Designing an antibody against the sheet face of HPr

The surface this antibody covers is a face of beta sheet, together with its adjoining loops, on the phosphocarrier protein HPr from Bacillota. A small hydrophobic patch lies among serines, threonines and charged residues, and the strands at the edges offer backbone hydrogen bonds.

The target sequence is MKSRTYTIQNSIGLHARPAALFVKQATEFDAKIKVLKDSKEADAKSIISIMALGAKKGTDIMITADGPDDEKAIDALIKLLDSFTD

The starting antibody Fv is VH: QVQLQESGPGLVKPSETLSLTCTVSGYSLSGISYWGWIRQPPGKGLEWIGSIVVRIRTFYNPSLKTRVTISVDTSKNQFSLKLSSVTAADTAVYYCARGKSDNPEGGNISLGAFDIWGQGTMVTVSS VL: QSALTQPPSASGSPGQSVTISCTGTSSDIGDYDDVSWYQQHPGKAPKLMIYEVSKRPSGVPDRFSGSKSGNTASLTVSGLQAEDEADYYCSSVDSKYRVVFGGGTKLTVL

Structure prediction before any mutation:
């Protein structure tokens, strides 16, 4: 299992199109991918779960990936999150 | 150099709350980081109590979850353990520990890997 | 109860190799790479020797090595020295982020 922390940088956060792009990329990997914030645990492959997380600019999250492509999944999702601009 | 020091009462009465503080020097708790509490009953093995990823969330041993709270005080650079309703079974040496991570502002966390430990403090639960 | 099983003791002579096993399930060791090993001398705090199955922290000699096969993780101590006499604990992390320790192995250097 790979675990990576990240602070959301974009003003909208994981809502609307950024959330859809994040979920779409997560589904390209075989790993089980979760996003943790406070008491919430979101399935990264579920748009409803990701949007319910309430991640906005300045939100600290932990992404966990568990599976054969876990490191690649984490790296791709972090790169995608960094690509979100205001 | 990072150092950890546990502090708190060595004797706690049954049914009361065990309260311990870990003072961290040489490392700031204001950023994202990974820390744990582990205990060891006399002559027995290690038991994980819980962990905190600062600014993100806590993780608790399910056998203790209803009785345990881990918190951080960034102004004092301390993190704390509270364990309520103690019994003789909670008598142990209590350790605080730093979890392995590649940087303080986000990065890879090696869950369950604790690379720096306090000296430990003995807590006896007795009437 | 602990989910990880270790032999209660192990022994070897100076210069020999000793392997300590840590057996769990597919839900902790088998499917995950979050295995750690700790050395504990009497009256001292544990010291991290191995993390992520086989990685050594800085300052840990390369005669300490870790591996896993199926649901069993192994710590191998080669070139055994007197200071290696200690208790050794394995740990793992499961899918719910819970840390579980093995029962410990007392290593004696003969």
């Amino acid at each position: 299992m790979k675990s990576r922390t990240y602070t959301i940088q974009n003003s909208i956060g994981l809502h609307a199109r950024p959330a859809a792009l994040f979920v779409k990329q997560a589904t390209e990997f075989d790993a089980k991918i979760k996003v943790l914030k406070d008491s919430k645990e979101a399935d990264a492959k579920s748009i409803i779960s990701i949007m319910a997380l309430g991640a906005k600019k300045g939100t600290d999250i932990m992404i966990t990936a568990d599976g054969p492509d876990d490191e690649k999944a984490i790296d791709a999702l972090i790169k995608l999150l960094d690509s979100f601009t205001d | 150099q990072v150092q950890l020091q546990e502090s708190g009462p060595g004797l706690v009465k049954p049914s009361e709350t065990l309260s311990l503080t870990c003072t961290v020097s040489g490392y700031s708790l204001s950023g994202i980081s990974y820390w744990g509490w582990i205990r060891q009953p006399p002559g027995k093995g290690l038991e994980w109590i819980g962990s905190i990823v600062v600014r993100i969330r806590t993780f608790y041993n399910p056998s203790l979850k209803t009785r345990v709270t881990i918190s951080v005080d960034t102004s004092k650079n301390q993190f704390s353990l509270k364990l309520s309703s103690v019994t003789a079974a909670d008598t142990a040496v209590y350790y605080c520990a730093r979890g392995k991570s590649d940087n303080p502002e986000g990065g890879n966390i090696s869950l369950g890997a604790f690379d720096i430990w306090g000296q430990g403090t003995m807590v006896t639960v007795s009437s | 109860q602990s989910a990880l099983t270790q032999p209660p003791s192990a022994s070897g002579s100076p210069g020999q190799s000793v392997t300590i096993s840590c057996t769990g399930t597919s839900s902790d060791i088998g499917d995950y790479d979050d295995v750690s090993w700790y050395q504990q001398h009497p009256g001292k705090a544990p010291k991290l020797m191995i993390y992520e199955v086989s990685k050594r922290p800085s300052g840990v000699p390369d005669r300490f090595s870790g591996s896993k096969s199926g649901n069993t993780a192994s710590l191998t101590v080669s070139g055994l020295q007197a200071e290696d006499e200690a208790d050794y604990y394995c740990s793992s992390v499961d899918s719910k982020y819970r840390v579980v320790f093995g029962g410990g192995t007392k290593l004696t250097v003969l």

The structures and binding effects described here are a model's predictions, plausible perhaps, but never measured. Antibody residues carry H: or L: for the heavy or light chain, and target residues have no prefix. Numbering is sequential along each chain.

At the start, CDR-H2 covers Leu36 and Met62 and forms a salt bridge with Asp60. CDR-H3 pairs with the backbone of Ser3 and Thr5, while light-chain tyrosines reach Met1, Thr64 and Asp66. Each trial mutates the current lead, the best design so far, and is compared with it.

Trial 1 changes H:Gly106 to His and H:Gly107 to Glu in CDR-H3. The first glycine grazes Thr5, and the second hydrogen-bonds to it through the backbone. Predicted binding is much weaker, and both mutations are dropped. The histidine reaches Arg4, Tyr6 and Ile78, while the glutamate keeps the backbone bonds and rests against Thr5. These added contacts do not explain the loss, but the loop may need the conformational freedom of glycine.

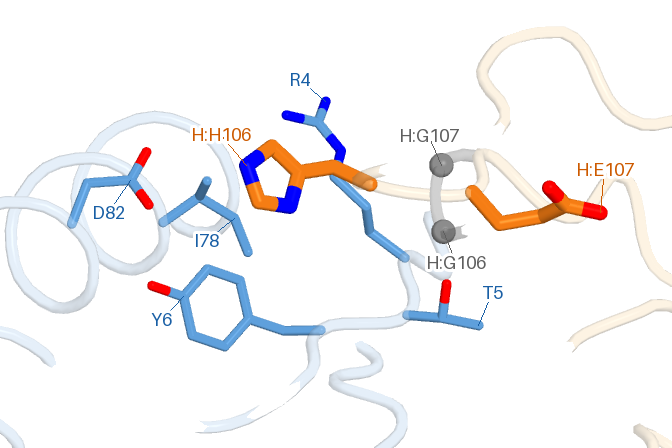
H:Gly106 to His and H:Gly107 to Glu near Arg4, Thr5, Tyr6 and Ile78, with old side chains gray, new ones orange and target residues blue. These views use one predicted model apiece and draw its polar contacts as dashes; the text follows the consensus of the predictions, so the two can differ.

Trial 2 changes H:Leu111 to Phe in CDR-H3 and L:Tyr97 to Arg in CDR-L3. The leucine lies against Ser3, and the tyrosine touches Met1 and Leu36 and hydrogen-bonds to Thr64. The variant underperforms in silico and is set aside. Phenylalanine adds contact with Met62, but arginine leaves Leu36 and Thr64 and bonds to Ser3. Losing the tyrosine's coverage of the sheet may be the cost, although either mutation could be responsible.

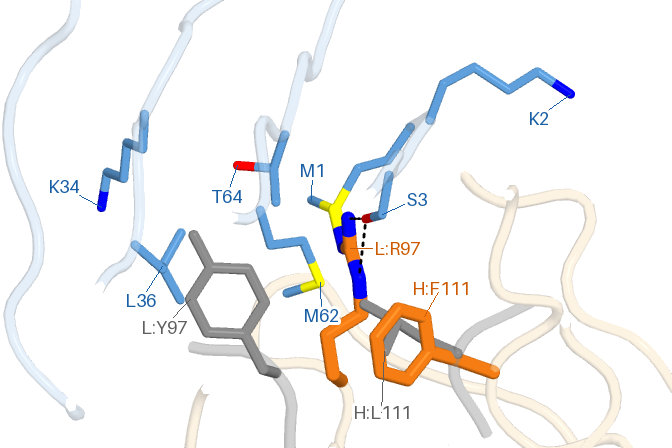
H:Leu111 to Phe and L:Tyr97 to Arg near Met1, Ser3, Leu36, Met62 and Thr64.

Trial 3 changes H:Gly106 to Lys and, in CDR-L1, L:Tyr32 to Ile. The glycine skims Thr5, while the tyrosine contacts Met1 and hydrogen-bonds to Asp66. By the model, this design is more likely to bind, and it becomes the current lead. H:Lys106 makes a backbone hydrogen bond with Arg4, whereas the isoleucine hardly reaches Asp66. A better-seated CDR-H3 may outweigh the lost tyrosine contacts, but the two effects are not separated.

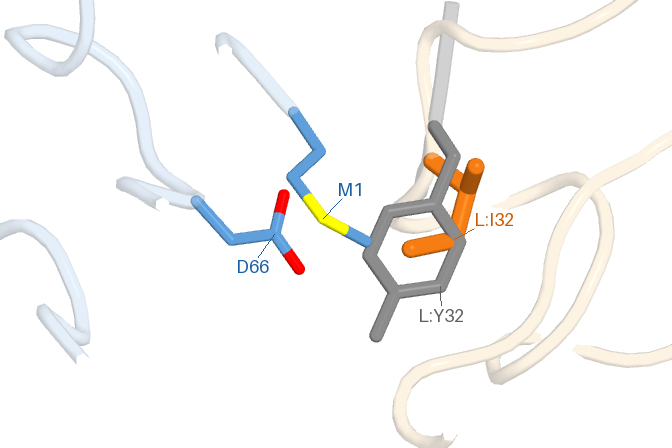
L:Tyr32 to Ile beside Met1 and Asp66.

Trial 4 changes H:Arg57 to Ala in CDR-H2, where the arginine lies against Leu36 and Asp38. Predicted binding is stronger, and the mutation is carried forward. Alanine sits against Ser39, and neighboring H:Ile56 gains contact with Leu36 and a backbone bond to Ser39. H:Val53 now meets Met62 in place of H:Phe59. Removing the long side chain probably lets the loop settle closer to the target backbone.

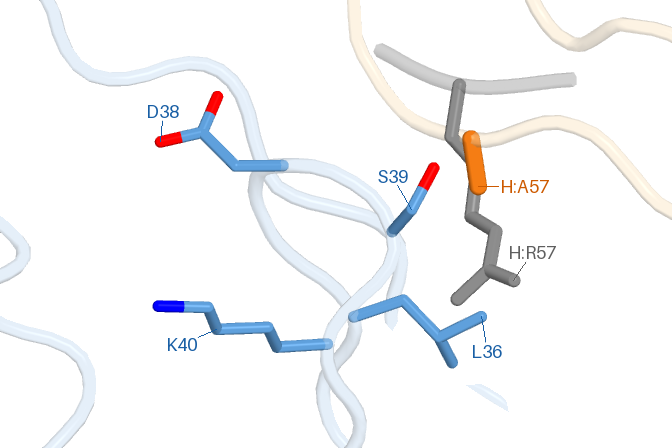
H:Arg57 to Ala among Leu36, Asp38, Ser39 and Lys40.

Trial 5 changes H:Arg55 to Ala and H:Ala57 to Val. The arginine supplies the CDR-H2 salt bridge to Asp60, and the alanine touches Ser39. The pair underperforms by a wide margin in silico and is discarded. Valine contacts Leu36 and Ser39, but H:Ala55 only brushes Asp60. The lost charge pairing is the likeliest cause, though extra bulk at H:57 may contribute.

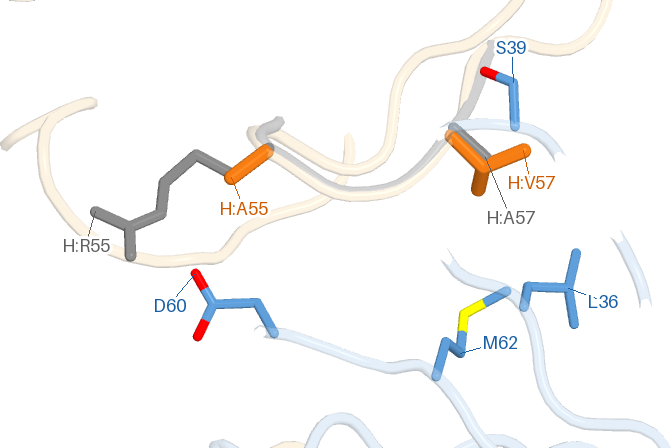
H:Arg55 to Ala and H:Ala57 to Val with Leu36, Ser39, Asp60 and Met62.

Trial 6 combines H:Ala57 to Val, beside Ser39, with H:Ile109 to Asp. This CDR-H3 isoleucine pairs with the Ser3 backbone and leans on Thr5. The model finds the variant much less likely to bind, so the current lead stands. Valine still touches Ser39 and aspartate still bonds to Ser3, but the packing against Thr5 disappears, as do the bonds from H:Gly107 to Thr5. A hydrophobic side chain at H:109 may hold the loop along the strand, although the valine again shares suspicion.

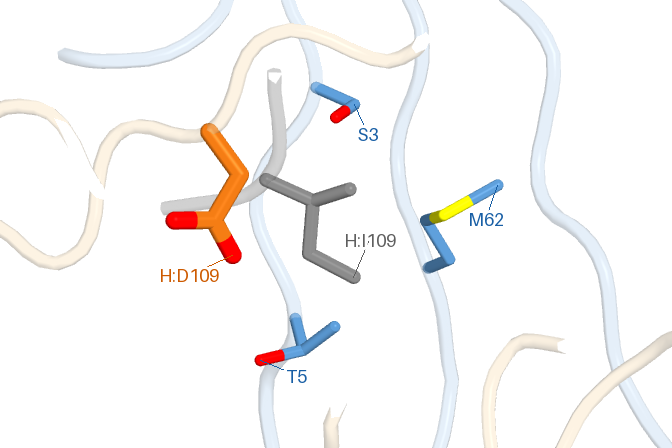
H:Ile109 to Asp near Ser3, Thr5 and Met62.

Trial 7 changes L:Asp94 to Val and L:Tyr97 to Arg in CDR-L3. The aspartate grazes Met1, and the tyrosine spans Met1, Leu36 and Thr64. Predicted binding is about the same, and neither mutation is kept. Valine makes no lasting contact. This time arginine retains Leu36 and the Thr64 hydrogen bond, touches Lys34 and forms a salt bridge with Glu41, which may make up for the missing ring.

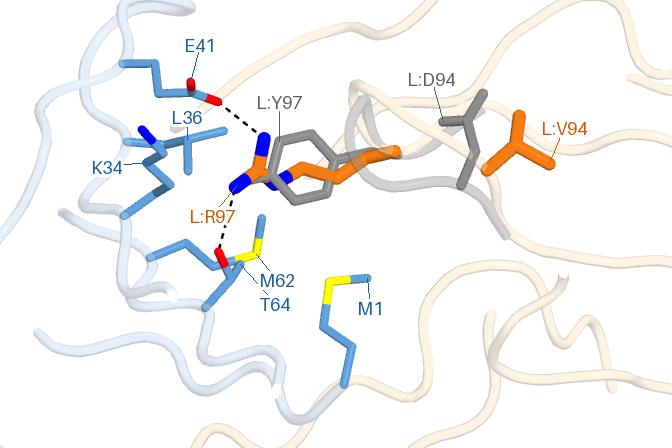
L:Asp94 to Val and L:Tyr97 to Arg with Met1, Lys34, Leu36, Glu41 and Thr64.

Trial 8 changes H:Thr58 to Ile in CDR-H2 and L:Ser95 to Gly in CDR-L3. The old residues make backbone hydrogen bonds with Ser39 and Lys34, respectively. The variant roughly ties with the current lead in silico and is not adopted. Isoleucine preserves the Ser39 bond, which presumably depends little on the side chain. Glycine loses the Lys34 bond and only skims Met1, suggesting that this bond matters little.

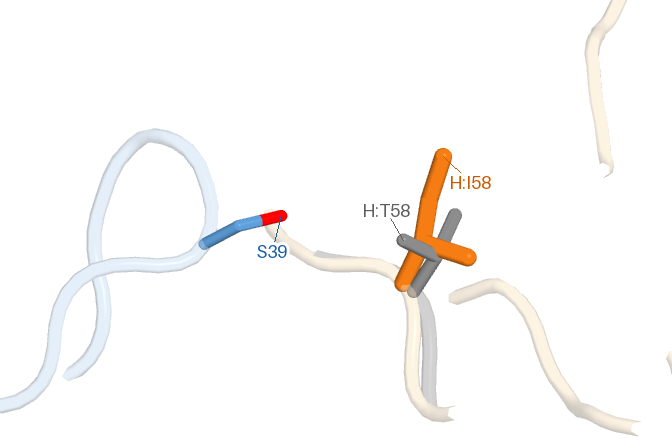
H:Thr58 to Ile next to Ser39.

Trial 9 changes L:Ile32 back to Tyr and L:Asp33 to Val in CDR-L1. The isoleucine is in marginal contact with Asp66, and the aspartate sits near the like charge of Asp70. The pair outperforms the current lead in silico and replaces it. Tyrosine now pairs with the Met1 backbone and lies against Gly67 and Pro68, unlike its starting arrangement. Valine has no steady target contact, but L:Asp34 gains a salt bridge to Lys2 and H:Leu111 reaches Met62. Relieving the repulsion may let the loop reposition, though neither mutation can be credited alone.

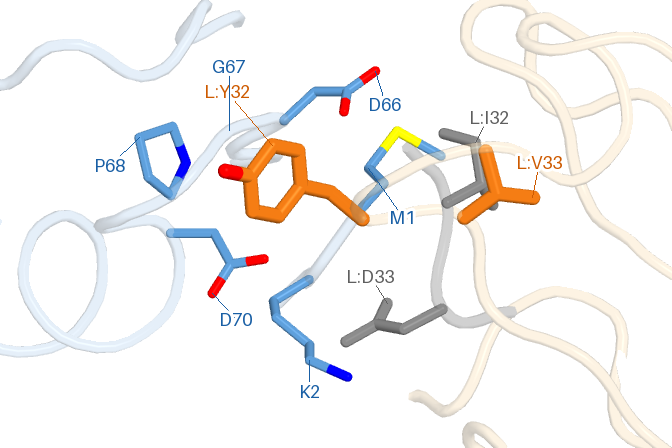
L:Ile32 to Tyr and L:Asp33 to Val near Met1, Lys2, Gly67, Pro68 and Asp70.

Trial 10 changes only H:Gly107 to Gln, at the backbone pairing with Thr5. Predicted binding is weaker, so glycine stays. Glutamine keeps the hydrogen bonds and adds packing against Thr5, and the contacts therefore offer no explanation. As in trial 1, a side chain here may strain a backbone shape that suits glycine.

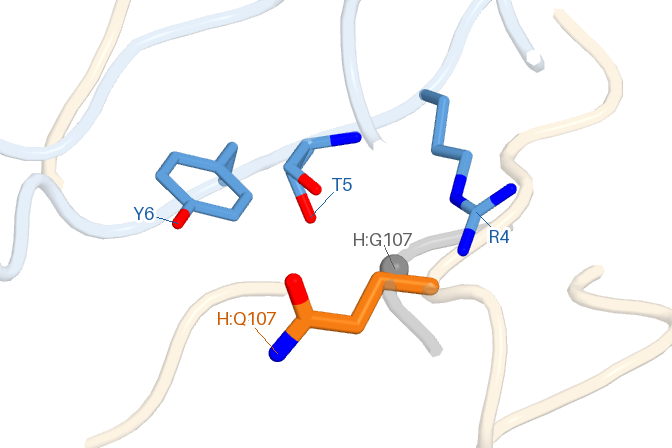
H:Gly107 to Gln alongside Arg4, Thr5 and Tyr6.

Trial 11 changes H:Lys106 to Arg. In the current lead, the lysine only brushes Arg4 and Thr5. The model rates the two designs about equally likely to bind, and lysine is retained. The new arginine lies near the positive charge of Arg4 with no evident penalty, perhaps because this position is loosely engaged.

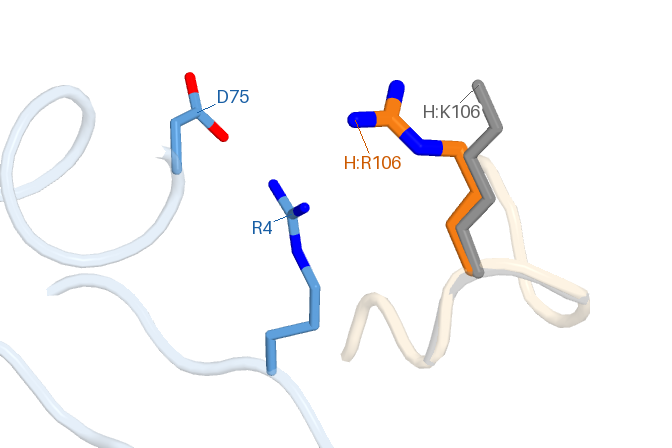
H:Lys106 to Arg with Arg4 and Asp75.

Trial 12 changes H:Lys106 to Tyr and L:Asp34 to Trp. The lysine lightly touches Arg4 and Thr5, and the CDR-L1 aspartate pairs with Lys2. Predicted binding is far weaker, and the pair is rejected. Tyrosine is as loosely engaged as lysine was. Tryptophan lies against Met1 and Lys2, but the salt bridge is gone and L:Lys55 now sits near Lys2. Exchanging attraction for repulsion is a plausible cause.

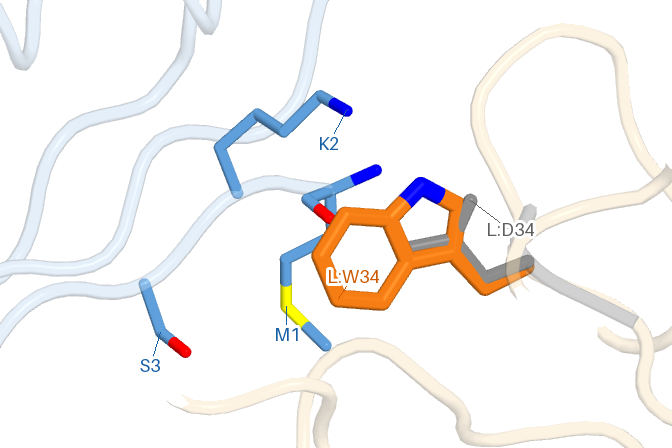
L:Asp34 to Trp beside Met1, Lys2 and Ser3.

Trial 13 changes H:Gly107 to Ala and L:Tyr97 to Phe. The glycine bonds to Thr5, and the tyrosine by now hydrogen-bonds to both Glu41 and Thr64. In silico the variant underperforms heavily, and it is dropped. Alanine keeps the Thr5 bonds. Phenylalanine still covers Met1, Leu36 and Thr64 but, lacking a hydroxyl, loses the hydrogen bonds, and the bridge from L:Asp34 to Lys2 also disappears. Lost polar contacts and a stiffer CDR-H3 could both contribute.

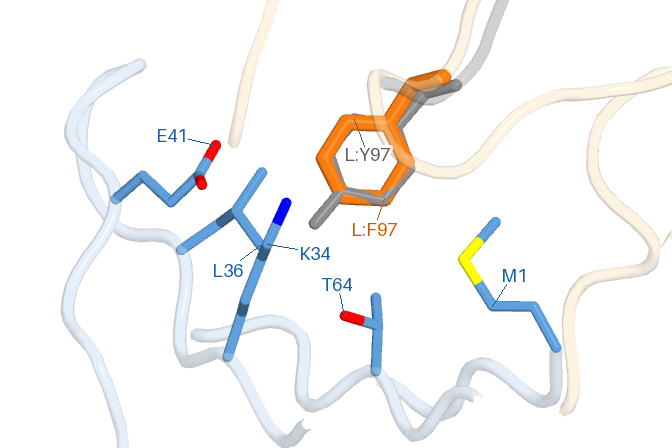
L:Tyr97 to Phe among Met1, Leu36, Glu41 and Thr64.

Trial 14 changes L:Tyr32 to Val and L:Tyr97 to Trp. The first tyrosine engages Met1, Gly67 and Pro68, and the second Met1, Leu36, Glu41 and Thr64. This design is less likely to bind, by the model, and is not kept. Tryptophan spreads onto Lys34 and keeps the hydrogen bond to Thr64, though not that to Glu41. Valine makes no stable contact, and L:Asp34 loses its bridge to Lys2. A loosened CDR-L1 may outweigh a new salt bridge from L:Lys96 to Glu41.

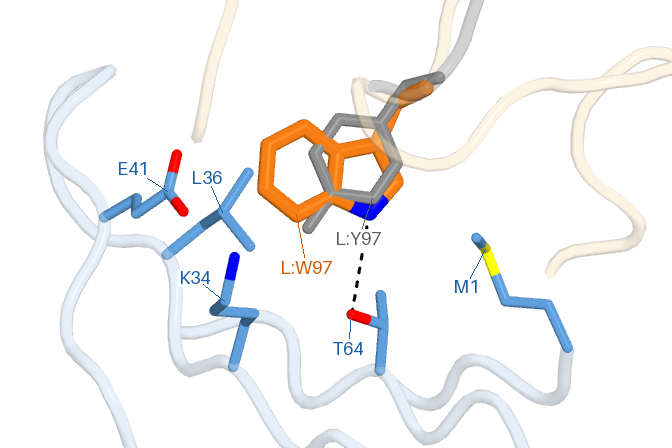
L:Tyr97 to Trp with Met1, Lys34, Leu36, Glu41 and Thr64.

Trial 15 changes L:Ser95 to Val, where the serine now grazes Asp66. Predicted binding is essentially unchanged, and serine remains. Valine makes fuller contact with Asp66, but a nonpolar group probably gains little against an acidic residue.

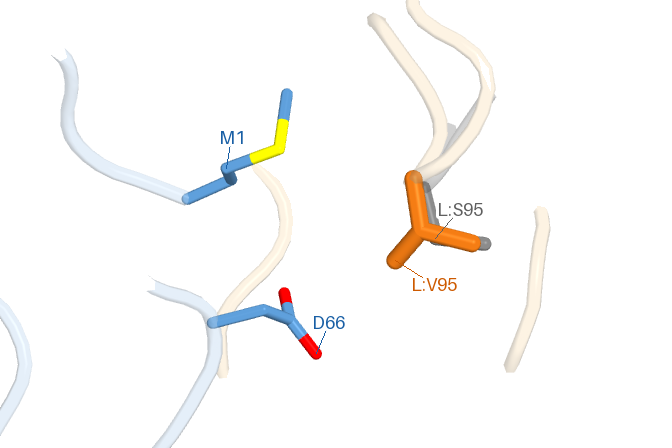
L:Ser95 to Val near Met1 and Asp66.

Trial 16 changes L:Asp94 to Gly, at a position that scarcely reaches Met1. The variant performs about as well in silico, leaving the current lead in place. Glycine makes the same faint contact, so this side chain appears to contribute little.

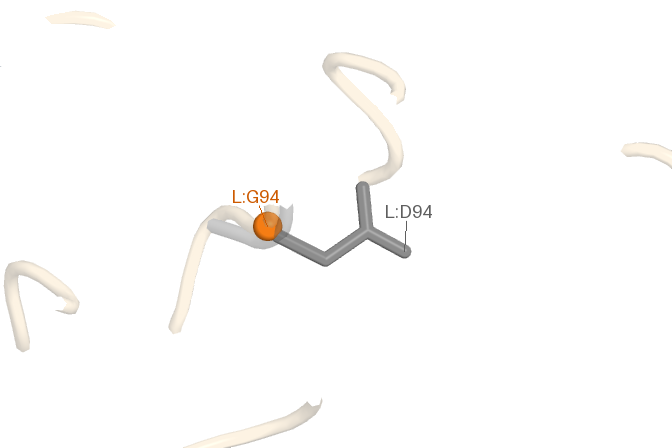
L:Asp94 to Gly, with no target residue close enough to be drawn.

Trial 17 changes H:Ala57 to Ser and L:Val33 back to Asp. The alanine rests on Ser39, while the valine has no steady partner on the target. The model makes binding much less likely, and both mutations are discarded. Serine only skims Leu36 and Ser39, and aspartate grazes Met1. H:Thr58 loses its bond to Ser39, and H:Leu111 leaves Met62. A polar group may unsettle CDR-H2, the restored charge may disfavor CDR-L1, or both.

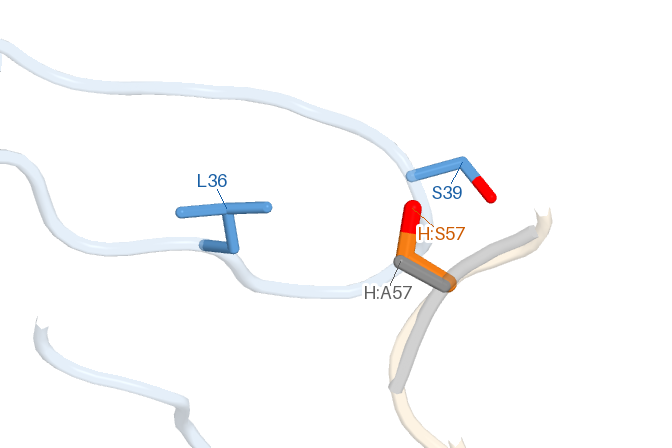
H:Ala57 to Ser beside Leu36 and Ser39.

The best design overall is the one from trial 9. It differs from the start by H:Arg57 to Ala, H:Gly106 to Lys and L:Asp33 to Val. Its predicted binding is much stronger than that of the starting antibody, and its interface is modelled with confidence.

Its sequence is VH: QVQLQESGPGLVKPSETLSLTCTVSGYSLSGISYWGWIRQPPGKGLEWIGSIVVRIATFYNPSLKTRVTISVDTSKNQFSLKLSSVTAADTAVYYCARGKSDNPEKGNISLGAFDIWGQGTMVTVSS VL: QSALTQPPSASGSPGQSVTISCTGTSSDIGDYVDVSWYQQHPGKAPKLMIYEVSKRPSGVPDRFSGSKSGNTASLTVSGLQAEDEADYYCSSVDSKYRVVFGGGTKLTVL

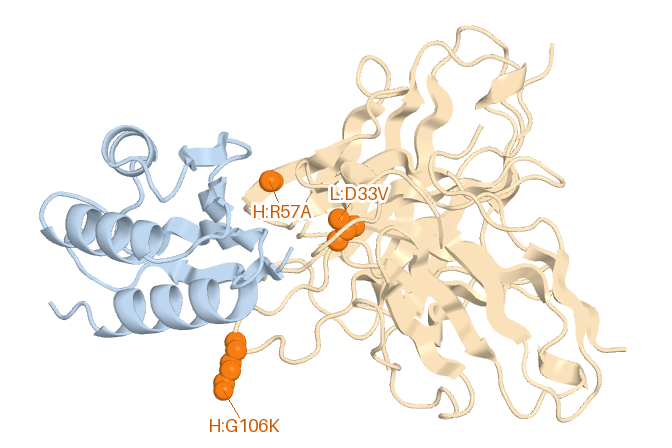
The whole final complex, with the target pale blue, the antibody pale orange and the side chains that differ from the start as orange spheres.

The predictions favor a binder that covers this sheet's hydrophobic patch and hydrogen-bonds to the backbone on either side. H:Val53, H:Ile56, H:Phe59 and H:Leu111 supply nonpolar surface over Leu36 and Met62. Alanine at H:57, the only gain isolated by a single mutation, appears to help CDR-H2 meet Ser39. Along Ser3 and Thr5, the model prefers glycine at H:107 and, less certainly, a hydrophobic residue at H:109, while lysine and arginine serve about equally at H:106.

Around that center, where the evidence comes from paired mutations, the predictions favor complementary charges, with H:Arg55 facing Asp60, L:Asp34 facing Lys2 and a neutral L:33. They also favor tyrosine at L:32 in that setting, and at L:97 a side chain such as tyrosine that both covers Leu36 and hydrogen-bonds to Thr64 and Glu41. H:58, L:94 and L:95 tolerate the substitutions tried. The changes to avoid, by the model, are adding a side chain at H:107, placing bulk or polarity at H:57, and giving up the salt bridges to Asp60 or Lys2, even in exchange for more packing.